User: The target is the Delta-retroviral matrix protein domain-containing protein from Bacteroidota.

Target sequence: MLEQTKIVLANVSFDFALFRKELTKAIKWLTPTDFEILKLWCLENYSGRYHEILSDVINPQPSL

Starting minibinder: NEELLELLRLYRRYSRRGRRIVRSARRLARRNSEAKSRVARKIEAFKRYSKVIRVYARVFERNGGDAESAEAFLDSLDDYSELLSGLADFVEEQ

Folding the sequences together gives this model.
């Protein structure tokens, strides 16, 4: 699942909403260990707004 | 099993429609230099997402067609259909 998730994220990186959606699926589907590996991979391969998306998925903010 | 075959039929249907619309979009890009870069970006996005639905199809098969992976595959096919409709609409507007 981890390697498949990397392929998915790379191929939706053109759209922030799709990237967030796929990352949200990944946190539910991967083991905690595999998600930590995915998180480090995301930090190495993406920057800027993608880091914000990663933080939001891990620690979602309340609506108010 | 029948659920797997139904998902593969849906994927094949969207793939056929996708190929037709991509051909029309490429013809537009050759004839209209103003649209060329926007068409190319839309085609690339569509082609990238076709790789995504292949991943979900393989996961669905490896997990024995379980409900969670079937849901993920169906969801990815819905997003694929939306990207396809967006490209079709753009081509028709030109």
């Amino acid at each position: 699942m981890l390697e498949q998730t990397k392929i998915v994220l790379a191929n939706v990186s053109f759209d922030f909403a799709l990237f967030r959606k796929e990352l949200t699926k990944a946190i539910k589907w991967l083991t905690p260990t595999d998600f930590e590996i995915l998180k480090l991979w995301c930090l190495e391969n993406y920057s800027g707004r993608y880091h914000e998306i990663l933080s939001d998925v891990i620690n979602p903010q309340p609506s108010l | 099993n029948e659920e797997l075959l139904e998902l593969l039929r849906l994927y094949r249907r969207y793939s056929r429609r996708g190929r037709r619309i991509v051909r029309s979009a490429r013809r537009l890009a050759r004839r209209n230099s103003e649209a060329k870069s926007r068409v190319a970006r839309k085609i690339e996005a569509f082609k990238r997402y076709s790789k995504v639905i292949r991943v979900y199809a393989r996961v669905f098969e490896r997990n024995g067609g379980d409900a969670e992976s079937a849901e993920a595959f169906l969801d990815s096919l819905d997003d694929y259909s939306e990207l396809l409709s967006g490209l079709a609409d753009f081509v028709e507007e030109q």

All structures and shifts in binding here are computed, not measured.

Following V52Y/N63D, how does the binder compare with the starting design in its binding to the target?

Expert: It is predicted to bind far worse. The binder's Val52, in helix 2, rests against target Val8 and Asn11, while its Asn63 only grazes target Trp29. The variant has no reliable bound structure. Tyrosine may be too large for the valine's space, though the two changes aren't separated.

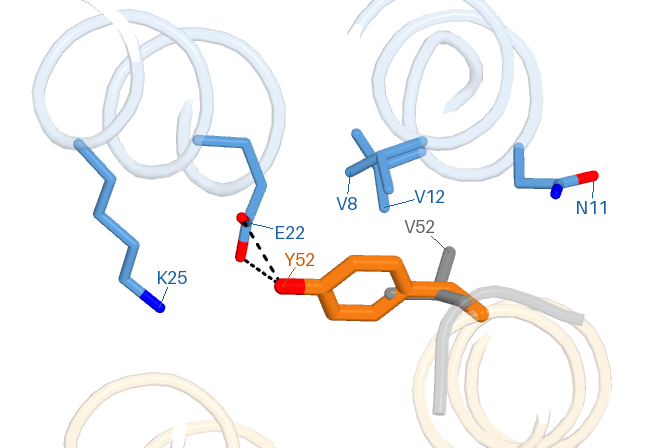
V52Y, with the old side chain gray, the new one orange, and target residues including Val8 and Asn11 blue. Each close-up shows one of several predicted models, with close polar atoms joined by dashes; the text goes by what most predictions agree on, which may be fewer bonds.

User: Is binding impaired by R48Y/Y49L?

Expert: Yes, severely, in the prediction. In binder helix 2, Arg48 lies against target Asn11 and Phe14, and Tyr49 against target Val12 and Leu18. With both replaced, the binder can't be placed with confidence, so neither change can be singled out.

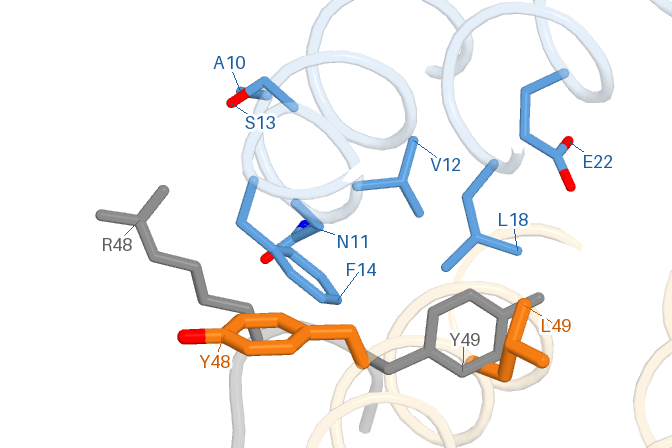
R48Y/Y49L beside target Asn11, Val12, Phe14 and Leu18.

User: Would Y56R/A72Q leave the binder binding any differently from the running best?

Expert: Yes, far more weakly, as modelled. The binder's Tyr56 touches target Val8 and Trp29 and hydrogen-bonds to Glu22; its Ala72, in helix 3, also meets Trp29. No dependable complex emerges, perhaps because two flexible polar side chains suit this largely nonpolar patch poorly.

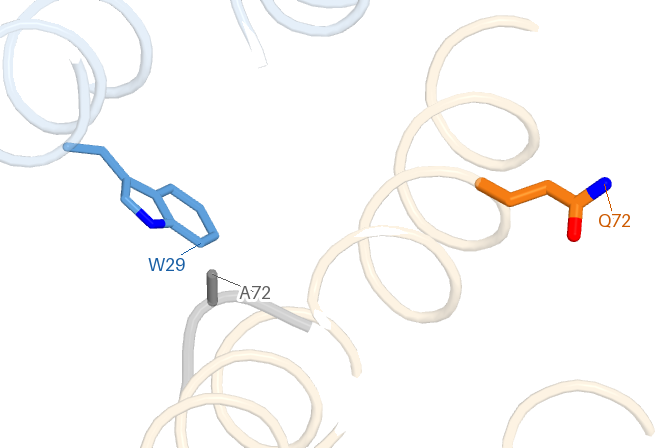
A72Q near target Trp29, with the variant laid onto the earlier design's pose.

User: Does R48Y/K51D disrupt the binder's association with the target?

Expert: Yes, predicted association is weakened. The binder's Tyr48 keeps the arginine's contacts with target Asn11 and Phe14, but its short Asp51 hardly reaches Asn11, which Lys51 lay against. Binder Val52 loses that contact too, so thinner packing around Asn11 may be the cost.

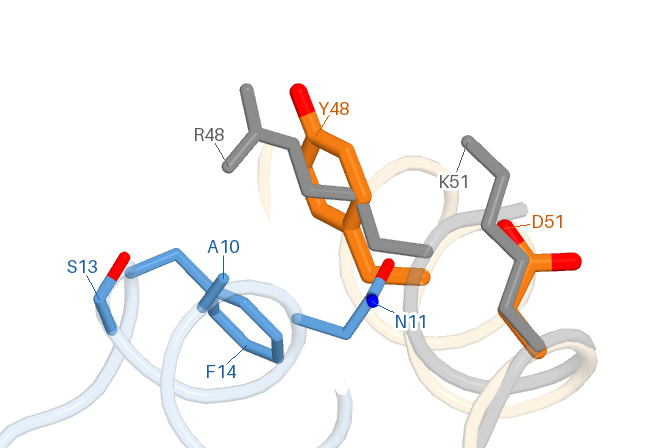
R48Y/K51D with target Asn11 and Phe14.

User: Tell me what A45Q/A72F does to affinity for the target.

Expert: It raises predicted affinity, and this variant becomes the running best. Binder Gln45, in helix 2, touches target Phe14 as the alanine did. Binder Phe72 keeps the contact with target Trp29 and adds Lys25. An aromatic ring can cover both a tryptophan and a lysine's hydrocarbon stem, a plausible source of the gain, though Gln45 may contribute.

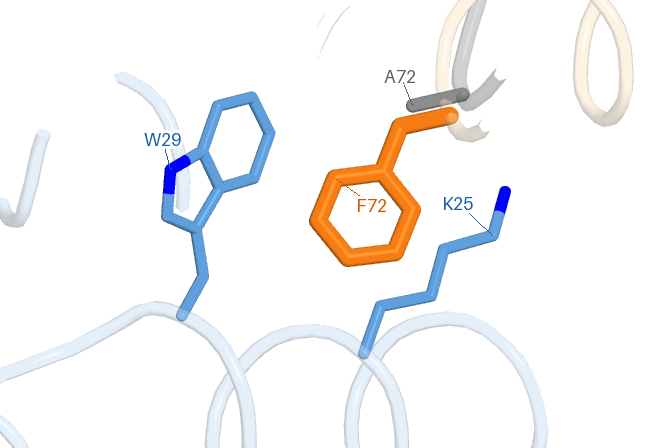
A72F with target Lys25 and Trp29.

User: Following R48N/S69A, how does binding compare with the running best?

Expert: It is predicted to be worse. The binder's shorter Asn48 keeps target Asn11 but loses Phe14, and its Ala69, in helix 3, only brushes target Trp29, where the serine sat closely. Reduced contact with either aromatic residue could explain it.

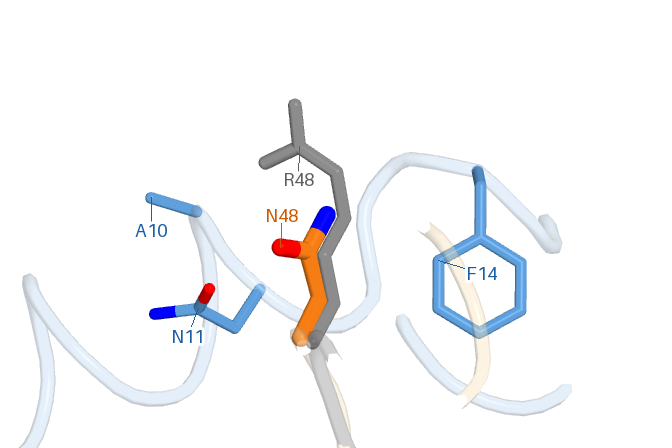
R48N with target Ala10, Asn11 and Phe14.

User: Is binding impaired by E68Q/D75R?

Expert: No, it is expected to be preserved. In binder helix 3, Gln68 settles against target Trp29, which Glu68 only skimmed. Binder Arg75 still touches target Lys25, but gives up the aspartate's salt bridges to Lys21 and Lys25 and brings positive charge near Lys28. Gain and loss may cancel, and neither change is kept.

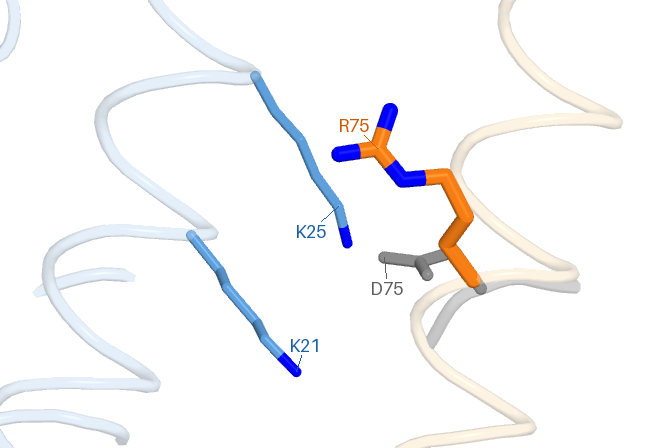
D75R with target Lys21 and Lys25.

User: Would V52G/F72L leave the binder binding any differently?

Expert: Yes, more weakly, by prediction. Lacking a side chain, binder Gly52 scarcely reaches target Val8 and Asn11, while its Leu72 retains the ring's partners, target Lys25 and Trp29. Binder Asp79 gains a salt bridge to Lys25 but leaves target Leu18. The gap at position 52 is a likely cause, though it isn't isolated.

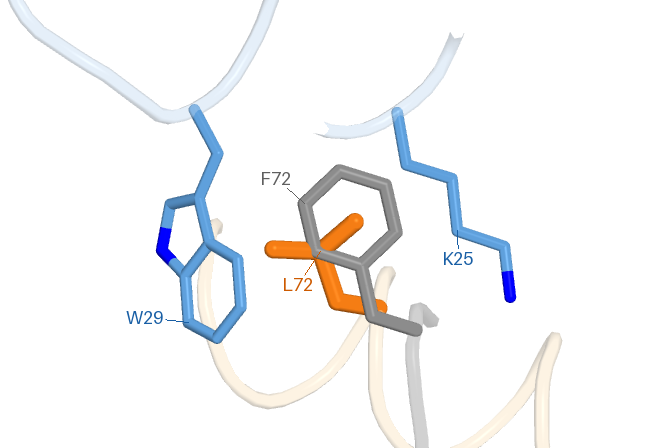
F72L with target Lys25 and Trp29.

User: Does V52F/S69I disrupt association with the target?

Expert: Yes, modelled association is badly disrupted, with no trustworthy bound arrangement. The binder's Val52 met target Val8 and Asn11, and its Ser69 met Trp29. As with tyrosine earlier, a ring at position 52 may crowd the interface, although isoleucine adds bulk too.

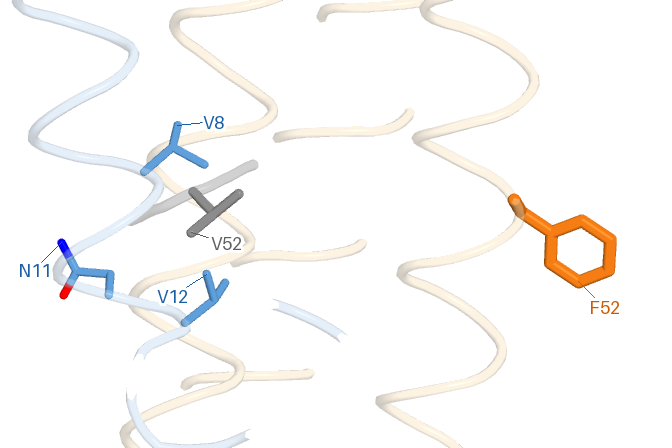
V52F near target Val8, Asn11 and Val12, overlaid on the earlier design's pose.

User: Tell me what Y49D/Y56I does to affinity.

Expert: It sharply lowers predicted affinity, and the binder's placement becomes uncertain. Its two tyrosines covered target Val8, Val12, Leu18 and Trp29. Aspartate probably suits that nonpolar surface poorly, and isoleucine cannot supply the hydrogen bond to target Glu22.

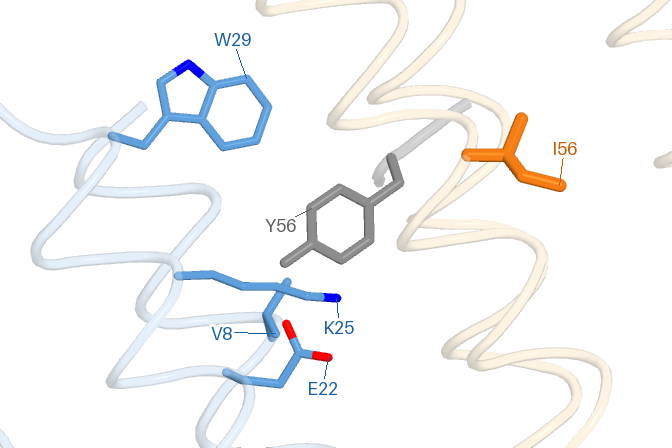
Y56I near target Val8, Glu22 and Trp29, overlaid on the earlier design's pose.

User: Following R48A/Y56F, how does the binder compare with the running best?

Expert: It is computed to bind far worse, with no convincing complex. Phenylalanine keeps the ring at binder position 56 but lacks the hydroxyl that bonded to target Glu22. Alanine at 48 removes most of the side chain that reached target Asn11 and Phe14. Either loss could matter.

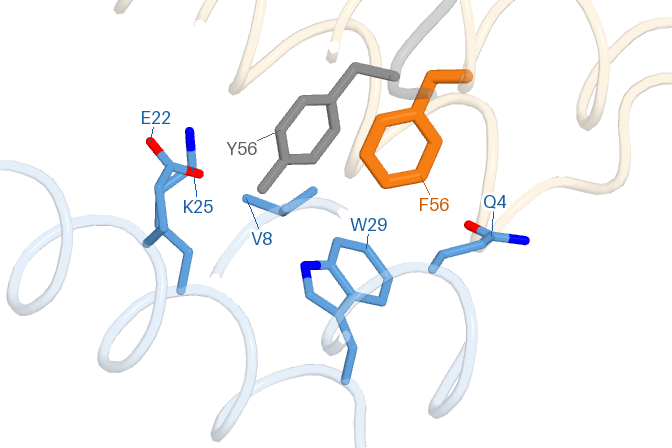
Y56F with target Val8, Glu22 and Trp29.

User: Is binding impaired by V55W/Y56M?

Expert: Yes, greatly, according to the prediction. Binder Val55, in helix 2, fits against target Gln4, Ile7 and Val8, where tryptophan may be too bulky. Methionine offers neither the ring of Tyr56 nor its hydrogen bond to target Glu22. Without a reliable structure for the variant, both explanations are inferences.

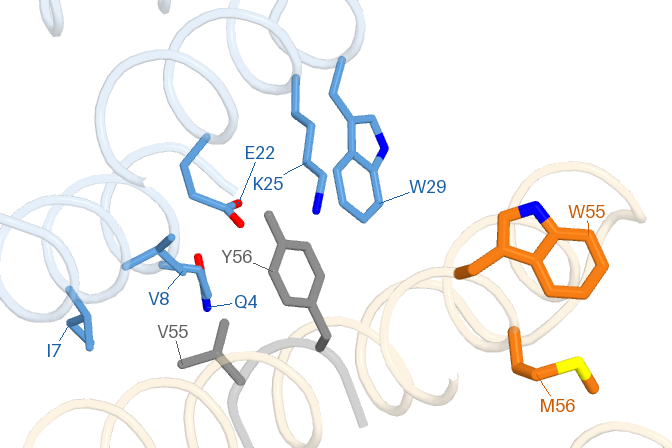
V55W/Y56M near target Gln4, Ile7, Val8 and Glu22, overlaid on the earlier design's pose.

User: Would R48I/S76P make any difference to binding?

Expert: Yes, it is expected to be far weaker, and no clear binding mode is found. Isoleucine replaces the binder arginine that spanned target Asn11 and Phe14. Binder Ser76 hardly meets target Lys25, but it lies in helix 3, which proline could distort by breaking the backbone's hydrogen bonding.

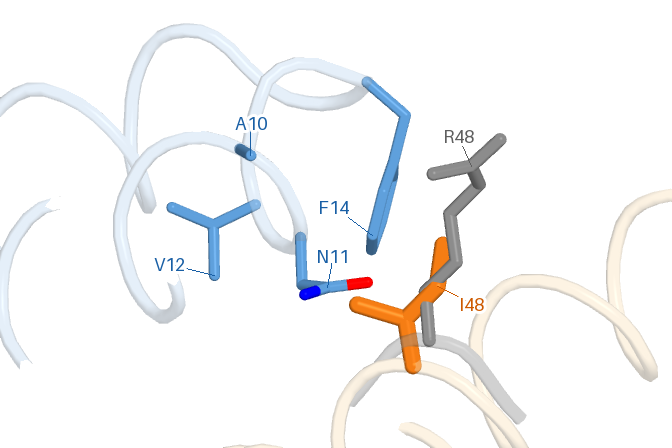
R48I near target Asn11 and Phe14, overlaid on the earlier design's pose.

User: Does E68Q/L84R disrupt the binder's association with the target?

Expert: No, predicted association is promoted, and both changes join A45Q/A72F in the running best. Binder Glu68 only skimmed target Lys28 and Trp29, whereas the neutral Gln68 lies against Trp29 and hydrogen-bonds to it. Position 84, further along helix 3, has no steady target contact before or after. The contacts point to Gln68, but Arg84 could help indirectly.

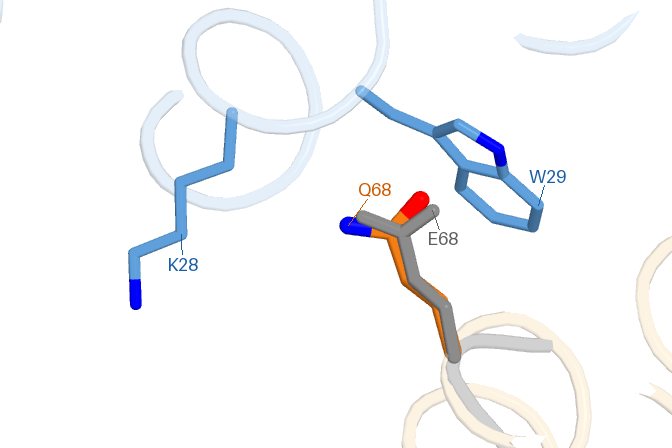
E68Q with target Lys28 and Trp29.

User: Tell me what R48N/L83F does to affinity.

Expert: It lowers computed affinity by a large margin. Binder Asn48 again holds target Asn11 and loses Phe14. In helix 3, binder Phe83 reaches target Phe14 and Leu18, where leucine only grazed Leu18. That added packing doesn't appear to compensate, and the contacts don't explain the size of the drop.

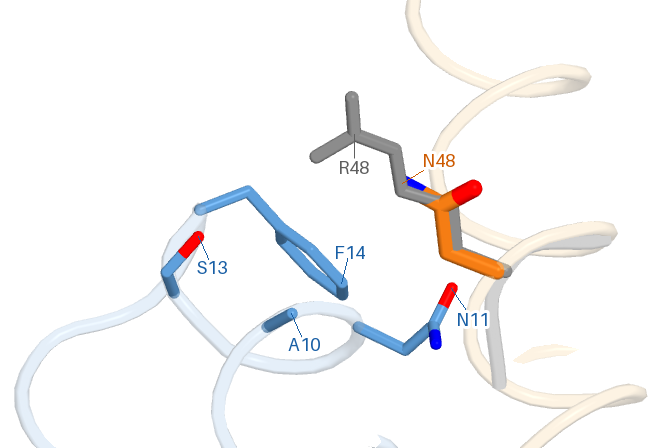
R48N with target Asn11, Ser13 and Phe14.

User: Following R48N/K51Q, how does binding compare with the running best?

Expert: It is predicted to be far worse. Both new binder residues still touch target Asn11, but position 48 loses target Phe14, and binder Ser69 comes away from target Trp29. Helix 2 also sheds two positive charges, so packing and electrostatics may both be involved.

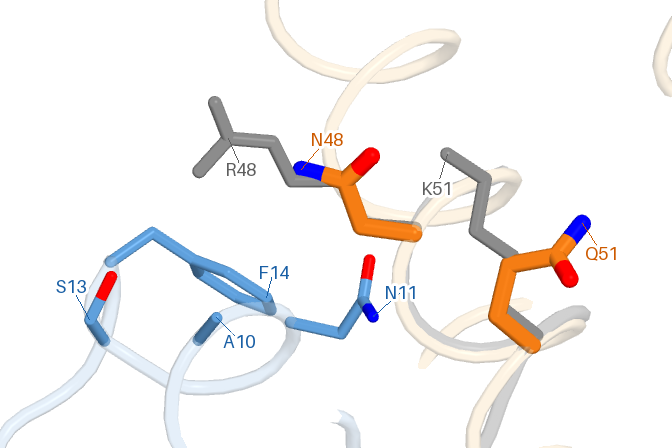
R48N/K51Q with target Asn11 and Phe14.

User: Is binding impaired by Q45K/Y56W?

Expert: No, modelled binding is preserved, and the running best stays as it is. Binder Lys45 keeps the contact with target Phe14. Binder Trp56 trades target Val8 and Trp29 for Met1 and Lys25, yet still hydrogen-bonds to Glu22. Nearby, binder Phe72 gains contact with target Lys28 and a backbone hydrogen bond to Lys25. This suggests that position 56 accepts another aromatic hydrogen-bond donor.

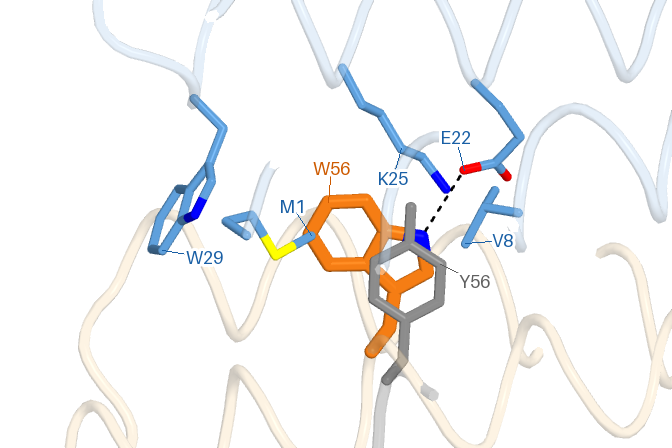
Y56W with target Met1, Val8, Glu22, Lys25 and Trp29.

User: Would D75E/L83E leave the binder binding any differently?

Expert: Yes, far more weakly, in the prediction. Despite keeping its charge, binder Glu75 loses the aspartate's salt bridges to target Lys21 and Lys25, while binder Glu83 puts negative charge near target Asp15. A new hydrogen bond from binder Tyr49 to target Glu22 doesn't make up for it. Since the D75R variant lost the same bridges without a net penalty, repulsion at 83 may matter more.

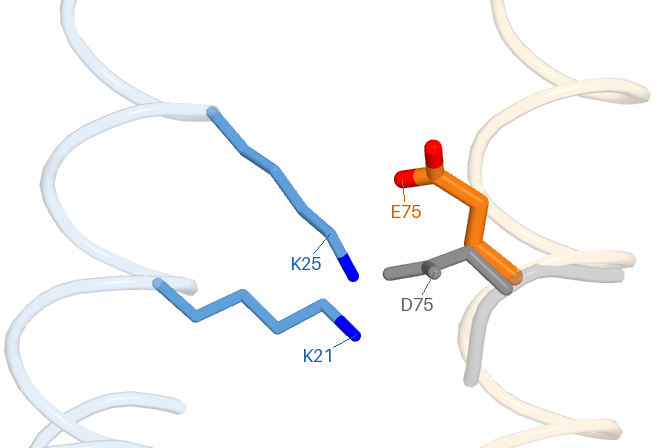
D75E with target Lys21 and Lys25.

User: Does R48N/Y49L disrupt association with the target?

Expert: No, association is predicted to improve, making this the running best. Binder Leu49 leaves the tyrosine's partners, target Val12 and Leu18, for Phe14, and binder Asn48 now touches both Asn11 and Phe14. Each change appeared earlier in variants that fared worse, so these neighbours may fit around Phe14 best as a pair, though the other changes present also differed.

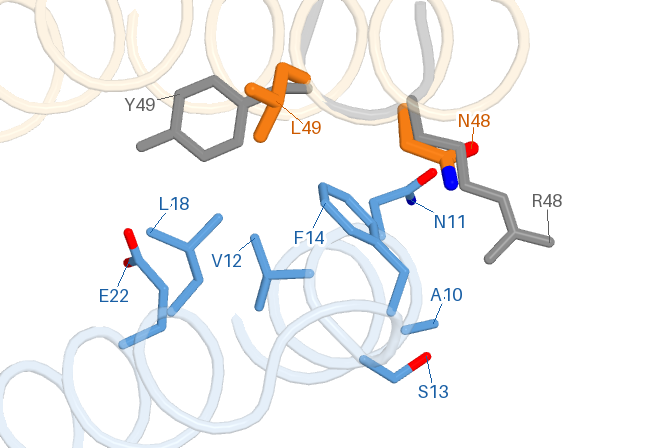
R48N/Y49L with target Asn11, Val12, Phe14 and Leu18.

User: Which design is best overall?

Expert: The one carrying A45Q/R48N/Y49L/E68Q/A72F/L84R. It is predicted to bind far better than the start, with a confidently modelled interface.

Final sequence: NEELLELLRLYRRYSRRGRRIVRSARRLARRNSEAKSRVARKIEQFKNLSKVIRVYARVFERNGGDAQSAEFFLDSLDDYSELRSGLADFVEEQ

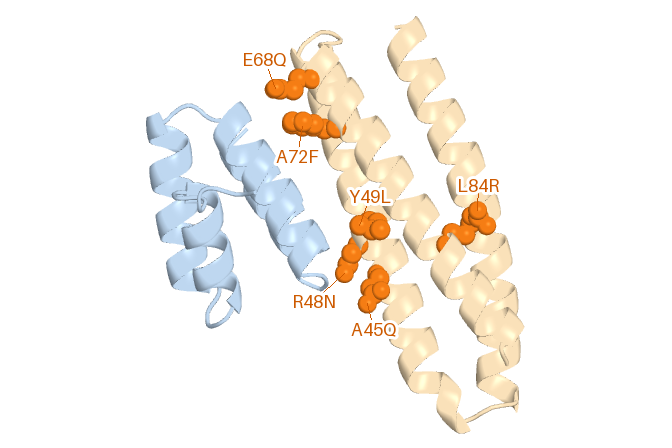
The final complex, with the target pale blue, the binder pale orange and side chains that differ from the start as orange spheres.

User: What does this target want from a binder?

Expert: On binder helix 2, the predictions favor compact nonpolar side chains, here valines, at 52 and 55 beside target Val8. At 56 they favor an aromatic residue able to donate a hydrogen bond to target Glu22, either tyrosine or tryptophan. Around target Asn11 and Phe14, the preferred binder set is Gln45, Lys51 and the pair Asn48 and Leu49.

On helix 3, they favor a neutral amide at 68 and a phenyl ring at 72 against target Trp29. Binder Asp75 and Asp79 pair with the target's lysines, although the bridges from 75 may be dispensable.

The predictions argue against rings or glycine at 52, great bulk at 55, losing the donor at 56, aspartate at 49 or 51, proline within helix 3, and negative charge at 83 near target Asp15. Every variant carries two changes, so these preferences are inferred from pairs, and neighbouring positions are best judged together.